# Reshaping a minibinder against a betaproteobacterial thioredoxin domain-containing protein

The surface that the binder covered on this thioredoxin domain-containing protein from Betaproteobacteria combined a hydrophobic patch around a Cys-Pro-Phe-Cys motif with loops offering exposed backbone and another phenylalanine. Charged residues lay around the rim.

Target sequence: MLGTAAALATAHWAGALAQPVSAAAEEAKAPPLPSLGSVLDVPRLTLLDGSVFDPARTQGQPLLVYWWSSTCPFCALQSPSMDKLWQSQKGRGLQMVALSIDKKPEDAVAYLKKKGYSFPAGWASPEWRKAFPKPKGLPITLLRGRDGKLLLAEKGQMFAEDVEAIAGLI

Starting binder, 79 residues: ERERERRRRARRRFREFLRELREIRRRAAREGREVEVVRRRERRRDDDDDRDVEVLYARFVDDDGDWFYLPPVEVSGLQ

Backbone model:
Amino acid sequence: MLGTAAALATAHWAGALAQPVSAAAEEAKAPPLPSLGSVLDVPRLTLLDGSVFDPARTQGQPLLVYWWSSTCPFCALQSPSMDKLWQSQKGRGLQMVALSIDKKPEDAVAYLKKKGYSFPAGWASPEWRKAFPKPKGLPITLLRGRDGKLLLAEKGQMFAEDVEAIAGLI
Amino acid sequence: ERERERRRRARRRFREFLRELREIRRRAAREGREVEVVRRRERRRDDDDDRDVEVLYARFVDDDGDWFYLPPVEVSGLQ
Repeated sequence: MLGTAAALATAHWAGALAQPVSAAAEEAKAPPLPSLGSVLDVPRLTLLDGSVFDPARTQGQPLLVYWWSSTCPFCALQSPSMDKLWQSQKGRGLQMVALSIDKKPEDAVAYLKKKGYSFPAGWASPEWRKAFPKPKGLPITLLRGRDGKLLLAEKGQMFAEDVEAIAGLI
Repeated sequence: ERERERRRRARRRFREFLRELREIRRRAAREGREVEVVRRRERRRDDDDDRDVEVLYARFVDDDGDWFYLPPVEVSGLQ
């Protein structure tokens, strides 16, 4: 059915169609984790609950940035402790934005509702990620200190005890 | 004292890594995928101690193409 003629036709115009970049190709181009001590600026984002993450309101407060997706098995192992950390530290000024890379924001919404997670979460659309690219890997955990400088940058699932220990850095 | 505590933590984390790896491998097998285990050298700064260590981690790429990792675990002192 899709003989040699189909292969020739696709070779001519694959680049011209502006086809979506595969997730694997995008991940191969992803930047490294930001360096400790660097300034971390997170752009404004409408959250999945309709509220707004406004970076100006996080000045002087610690900020936890958590990259995840609803299909990520290592995120499923880490997210319960991330939610526990959020619940225990939000009253002490912790700010948080959990950034979903789900292809459809509806999947992130359904997942959060099913799991009962309460941490602030937004959909990091491909367009939004042009301004704030995801570092290579998933999950990614970043902690920005009160002075705006990065205190922690972790690629991959954190053990629950290491997530709990973030409270001592705040 | 600090060396003993570091080794105990590393052993505990290695056991947790193996436990999680078994579970993730079962999940990956149901989806027809394999989990890659990688050994890598990392720079560690620990109480003014700056050293290279060997770590072990696992990853796989699901149907969406994203790379997922277990936490890296230090293996240099687990001989």

The binder's first helix ran across target Pro73, Phe74, Leu77 and Phe159, while its third strand made backbone hydrogen bonds with target Leu138 and Gln157. All structures and effects on binding described here were computed, not measured. Each variant was built on, and compared with, the current lead, meaning the best design up to that point.

## Phenylalanine 17 to histidine and arginine 27 to tryptophan

This pair was predicted to weaken binding, and the starting design remained the lead. Binder Phe17 had grazed target Phe159, and binder Arg27 had rested on target Pro73. The variant could not be placed reliably on the target, so its contacts offered no explanation.

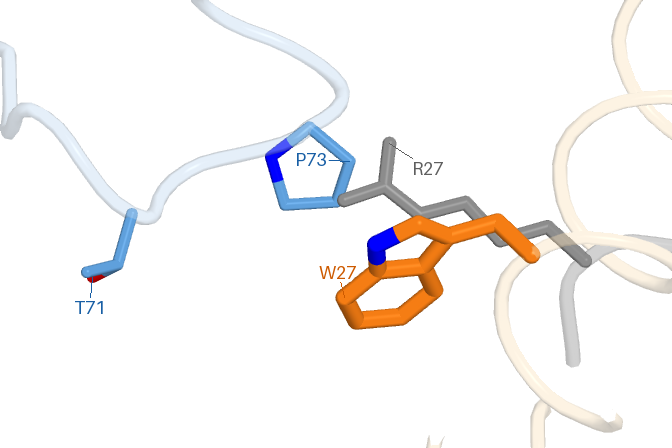
Arginine 27 to tryptophan near target Thr71 and Pro73, with the old side chain gray, the new one orange and target residues blue. Here and below, any dashes link polar atoms that lie close in one sampled model; the text follows the consensus of the predictions, so the two can differ.

## Leucine 70 to methionine and proline 71 to arginine

Predicted affinity was higher, and both substitutions were carried forward. Binder Met70 lay against target Phe74, as leucine had. Binder Arg71 kept proline's contacts with target Gln157 and Phe159, reached Met158, and formed salt bridges with Glu154 and Asp162. It also made a backbone hydrogen bond to target Gln157, plausibly a key gain, since proline has no amide hydrogen to donate.

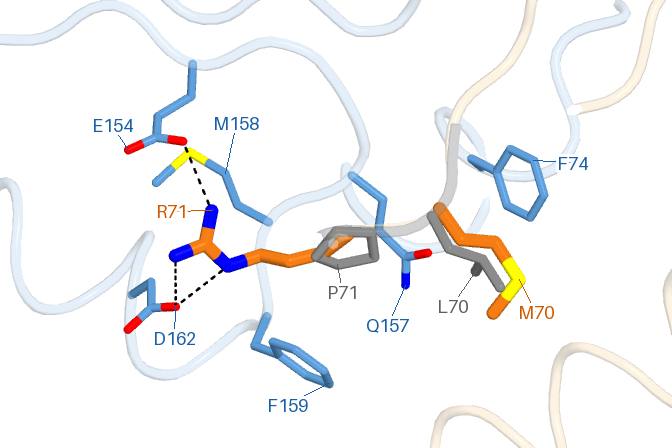
Proline 71 to arginine and leucine 70 to methionine, with target Phe74, Glu154, Gln157 and Asp162.

## Glutamate 20 to histidine, isoleucine 24 to valine and phenylalanine 68 to tyrosine

Together these were predicted to strengthen binding greatly, and the variant became the current lead. Binder His20 preserved glutamate's contact with target Leu77 and hydrogen bond to Gln157, and added packing against Gln157 and Phe159. Binder Val24 still covered target Pro73 and Phe74. Binder Tyr68 stayed in the hydrophobic patch and gained a hydrogen bond to target Thr71. Both new rings can combine packing with polar bonding, but no substitution could be credited alone.

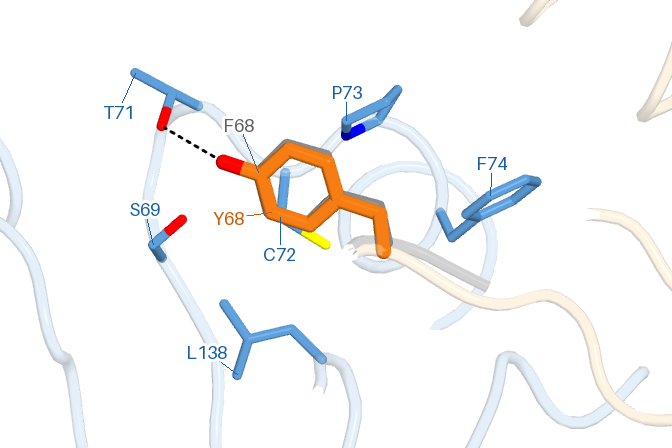
Phenylalanine 68 to tyrosine among target Thr71, Cys72, Pro73, Phe74 and Leu138.

## Valine 24 to tryptophan and tryptophan 67 to aspartate

The predicted effect was negative, so neither was kept. Despite its size, binder Trp24 touched only target Pro73, losing Phe74. Binder Asp67 retained the backbone bond to target Leu138 but exchanged packing against Ala23 and Lys136 for contact with Glu27. Lost packing and neighboring negative charges may both have hurt.

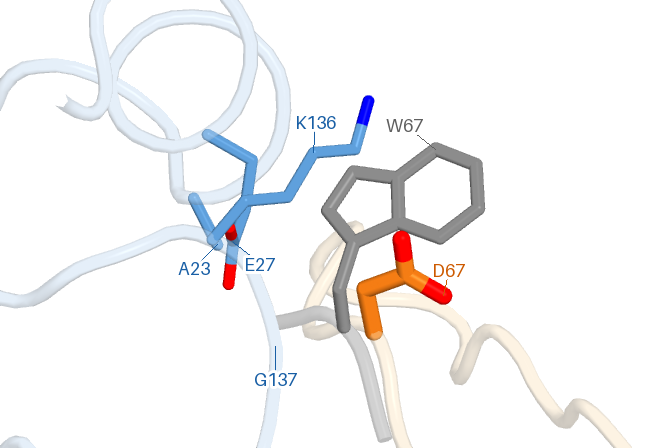
Tryptophan 67 to aspartate beside target Ala23, Glu27 and Lys136.

## Tyrosine 69 to lysine

This substitution lowered predicted affinity and was dropped. Binder Tyr69 had hydrogen-bonded to target Glu27 and lain against Glu27, Gly137 and Lys155. Lysine kept the backbone bonds and formed a salt bridge with target Glu27, but lost Gly137, while binder Tyr68 lost its bond to target Thr71. A charge pair apparently could not replace the ring.

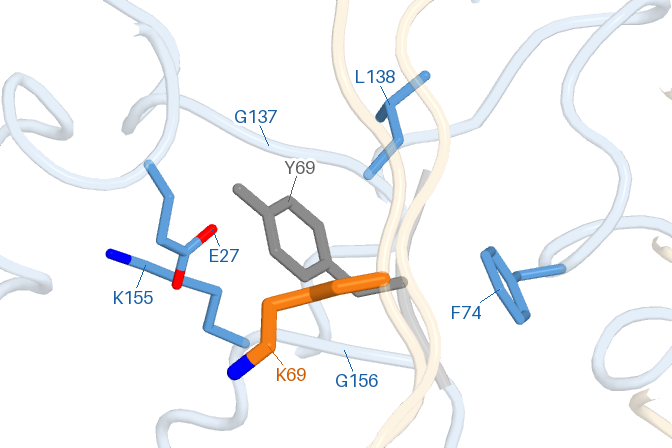
Tyrosine 69 to lysine, with target Glu27, Gly137 and Lys155.

## Glutamate 16 to isoleucine

Binding was predicted to strengthen, making this variant the current lead. Both side chains touched target Phe159, but a branched hydrocarbon probably suited that aromatic ring better than a carboxylate did. Elsewhere, binder Arg59 gained a salt bridge with target Glu27, and binder Arg71 settled against target Glu154.

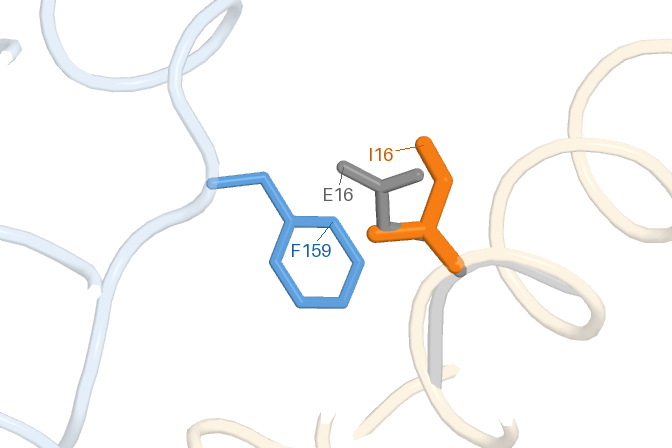
Glutamate 16 to isoleucine beside target Phe159, with the old binder laid onto the new pose.

## Glutamate 23 to aspartate and arginine 59 to glutamate

Predicted affinity was essentially unchanged, and the current lead stood. Either acid at binder position 23 only brushed target Leu77. Binder Glu59 gave up arginine's contacts with target Ala23 and its salt bridge with Glu27, suggesting that these were dispensable.

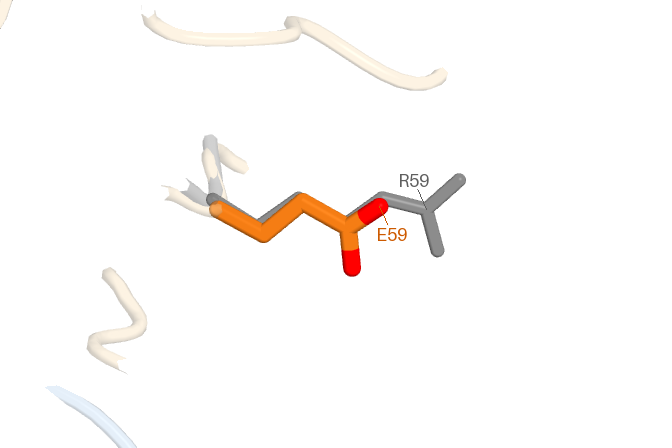
Arginine 59 to glutamate, with the old binder laid onto the new pose and no target residue close enough to draw.

## Phenylalanine 17 to aspartate and arginine 59 to histidine

The predicted effect was strongly negative, and the pair was discarded. No dependable pose emerged to explain it. However, binder Arg59 had just proved replaceable, whereas both variants lacking binder Phe17 fared poorly. That ring, though only skimming target Phe159, may have supported the binder's own fold.

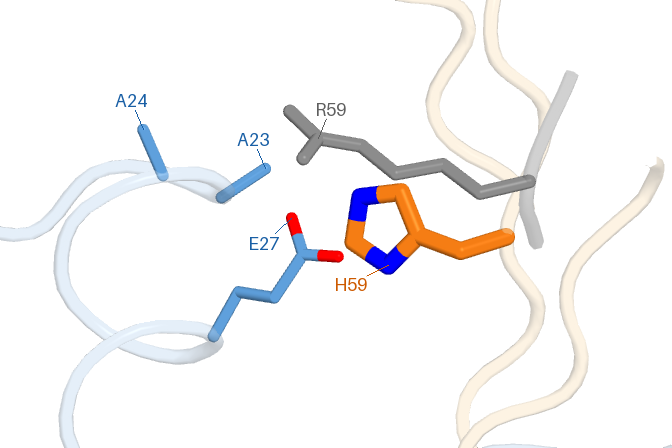
Arginine 59 to histidine near target Ala23, Ala24 and Glu27.

## Arginine 13 to histidine, isoleucine 16 to valine and histidine 20 to tyrosine

This variant had lower predicted affinity and was set aside. All three positions still touched target Phe159. However, binder His13 offered a hydrogen bond to target Glu161 in place of salt bridges with Glu161 and Asp162, and binder Tyr20 lacked the hydrogen bond to target Gln157. Poorer polar pairing was a plausible cause.

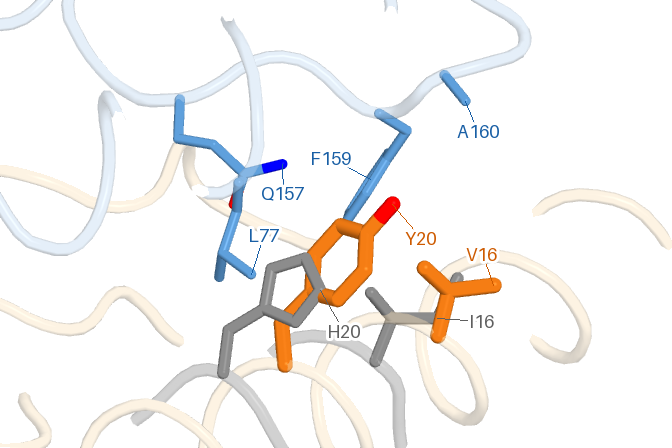
Histidine 20 to tyrosine and isoleucine 16 to valine, with target Leu77, Gln157 and Phe159.

## Valine 75 to isoleucine

The predicted effect was neutral, and valine stayed. Neither side chain made lasting contact with the target. A salt bridge between binder Arg9 and target Glu161 disappeared at no evident cost.

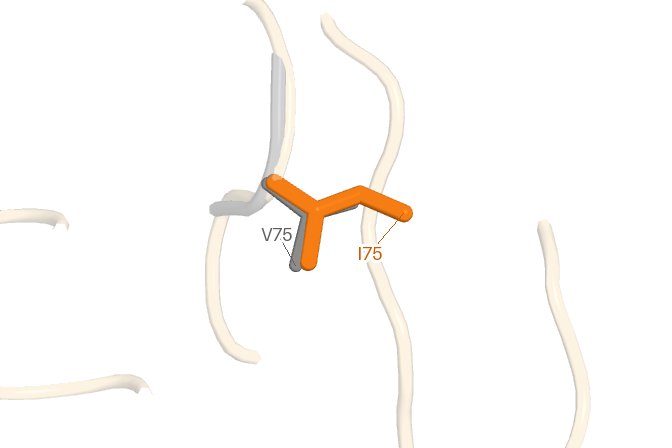
Valine 75 to isoleucine, with the old binder overlaid on the new pose and no target residue near enough to show.

## Isoleucine 16 to phenylalanine, glutamate 23 to aspartate and valine 37 to leucine

Predicted affinity fell sharply, and none was retained. Binder Phe16 still met target Phe159, but binder Met70 lost that contact and binder His20 lost its bond to target Gln157. Neither Asp23 nor Leu37 of the binder engaged the target. The larger ring may have crowded its neighbors, although an effect of Leu37 on the fold could not be excluded.

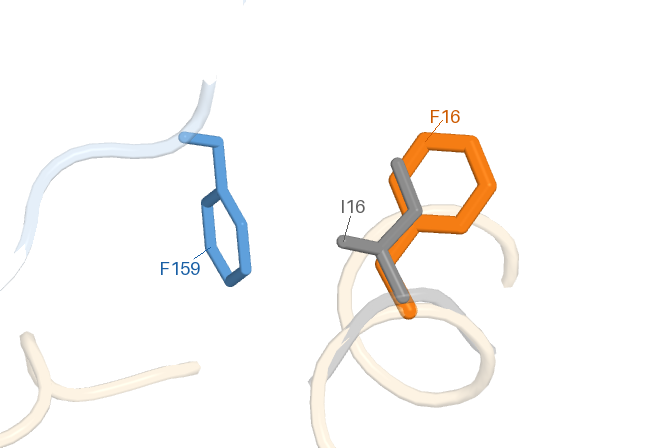
Isoleucine 16 to phenylalanine beside target Phe159.

## Arginine 39 to threonine

Predicted binding hardly moved, so the current lead was kept. This position, on the binder's first strand, had no persistent target contact with either side chain, consistent with its indifference to the lost charge.

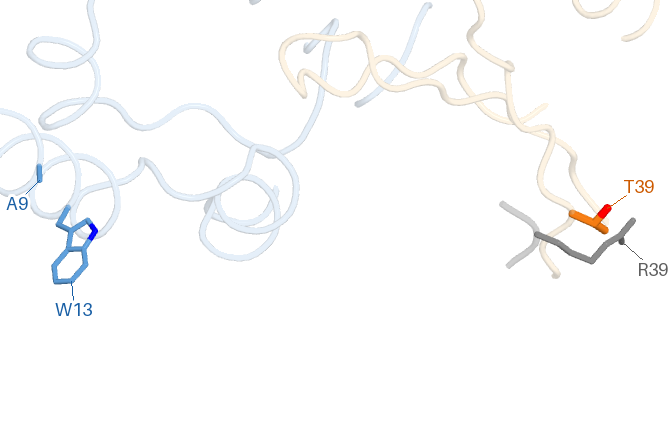
Arginine 39 to threonine, with target Ala9 and Trp13.

## Histidine 20 to aspartate and arginine 71 to proline

These substitutions were predicted to weaken binding greatly and were rejected. Binder Asp20 still hydrogen-bonded to target Gln157 but no longer reached Phe159. Binder Pro71 surrendered the backbone bond to target Gln157 and the salt bridges with Glu154 and Asp162. Two parts of the binder thus lost contacts with the same stretch of target.

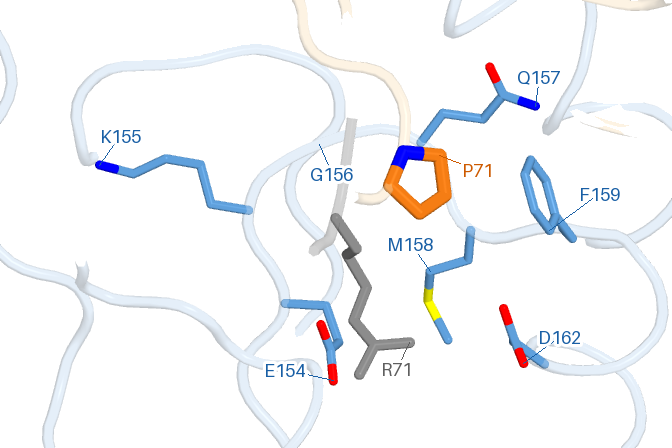
Arginine 71 to proline near target Glu154, Gln157, Phe159 and Asp162.

## Arginine 27 to glutamate, methionine 70 to leucine and arginine 71 to serine

Predicted affinity stayed about level, leaving the current lead in place. In a shifted pose, binder Glu27 scarcely reached target Pro73, while binder Leu70 held on to target Phe74. Binder Ser71 lost the salt bridges but hydrogen-bonded to target Glu154 and kept the backbone bond to Gln157. A positive charge there therefore seemed unnecessary, at least in this combination.

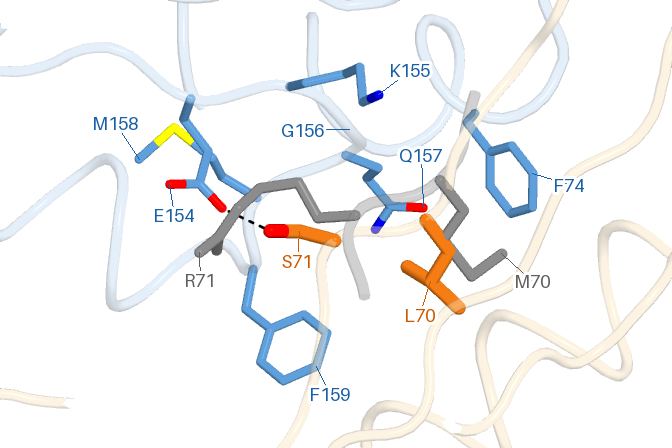
Arginine 71 to serine and methionine 70 to leucine, with target Phe74, Glu154 and Gln157.

## Histidine 20 to tryptophan and arginine 71 to glutamine

The pair gave much lower predicted affinity and was not adopted. Binder Gln71 made the same hydrogen bonds as the tolerated serine. Binder Trp20 lay against target Leu77, Gln157 and Phe159 but lacked histidine's hydrogen bond to Gln157, making this bulky ring the likelier, though unproven, cause.

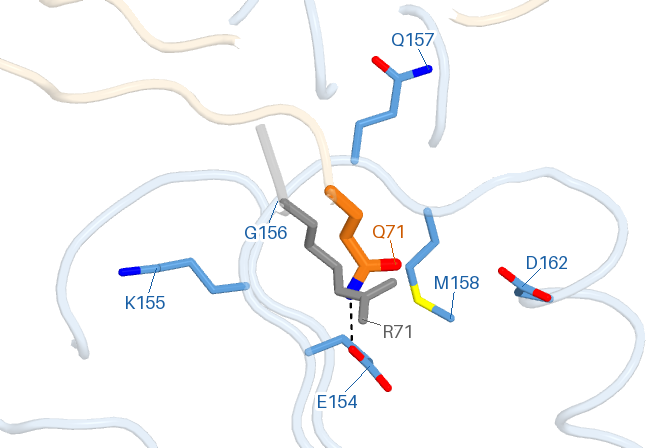
Arginine 71 to glutamine beside target Glu154, Gly156, Gln157 and Met158.

## Glutamate 23 to phenylalanine and alanine 58 to leucine

Binding was predicted to weaken, and the current lead remained. Binder Phe23 and Leu58 turned glancing contacts into packing against target Leu77 and Phe74, respectively. Yet the pose moved, separating binder His20 from target Phe159 and breaking the bond from binder Tyr68 to target Thr71. The added bulk apparently displaced more useful interactions.

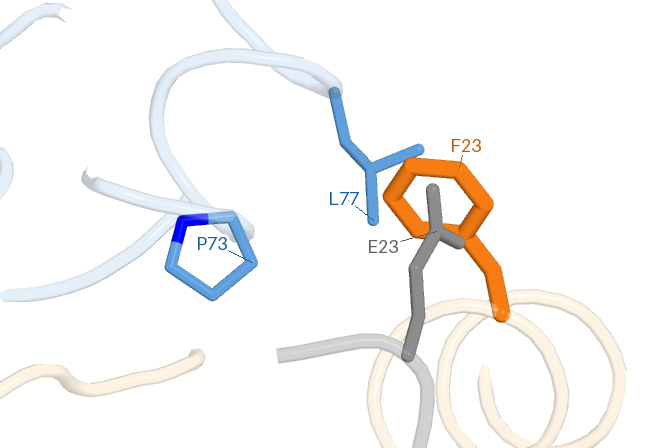
Glutamate 23 to phenylalanine near target Pro73 and Leu77.

## Arginine 71 to proline

On its own, this reversion had a negative predicted effect and was not kept. Proline touched target Gln157 and Phe159 but again forfeited the salt bridges and the backbone bond. Given the serine variant, the backbone bond was probably the more important loss. The decline was milder than when binder Asp20 accompanied proline, implying that aspartate had done harm too.

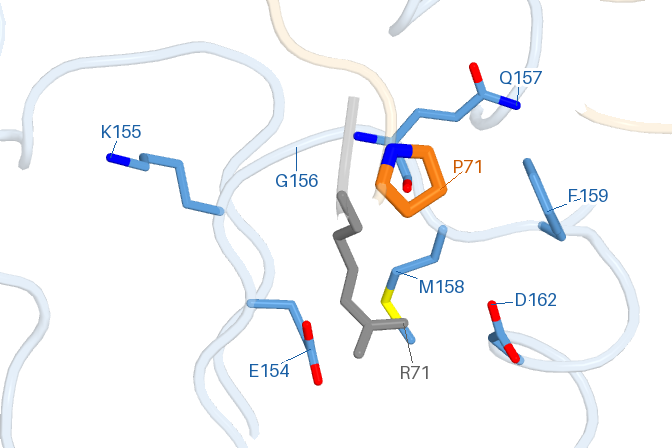
Arginine 71 to proline, with target Glu154, Gln157, Met158 and Asp162.

## The final design

The best design overall emerged with glutamate 16 to isoleucine, and also carried the earlier His20, Val24, Tyr68, Met70 and Arg71. Its predicted affinity was far higher than the starting design's, and its interface was modelled with confidence.

Final binder: ERERERRRRARRRFRIFLRHLREVRRRAAREGREVEVVRRRERRRDDDDDRDVEVLYARFVDDDGDWYYMRPVEVSGLQ

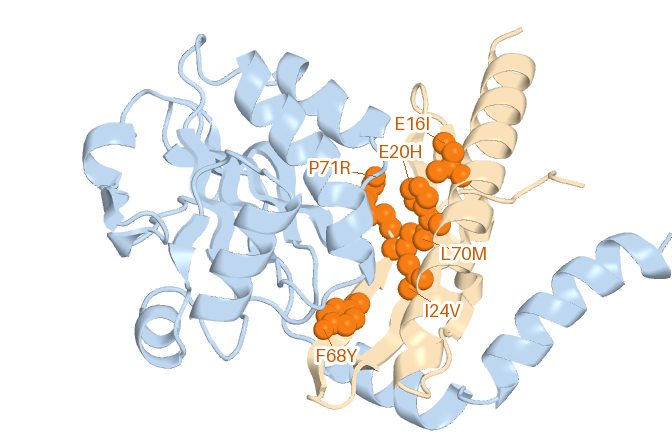
The final complex, with the target pale blue, the binder pale orange and side chains that differ from the start as orange spheres.

## What this target wants from a binder

The predictions favored a binder strand bonded to the backbone of target Leu138 and Gln157. It carried aromatic residues at positions 67 to 69, with Tyr68 reaching target Thr71, followed by methionine or leucine against target Phe74. Binder position 71 did best with a backbone amide hydrogen and a polar side chain able to engage target Glu154.

On the binder's helix, they favored isoleucine at 16 against target Phe159, histidine at 20 both to pack and to bond with target Gln157, and a compact hydrophobic residue at 24 over target Pro73 and Phe74. Keeping binder Arg13 beside the acidic rim and retaining binder Phe17 also looked useful. Of these helix positions, only 16 was tested alone.

The predictions argued against proline at binder position 71 and lysine at 69. With less certainty, because other substitutions accompanied them, they also disfavored aspartate at 17, 20 or 67 and large aromatic rings at 16, 20, 23 or 24.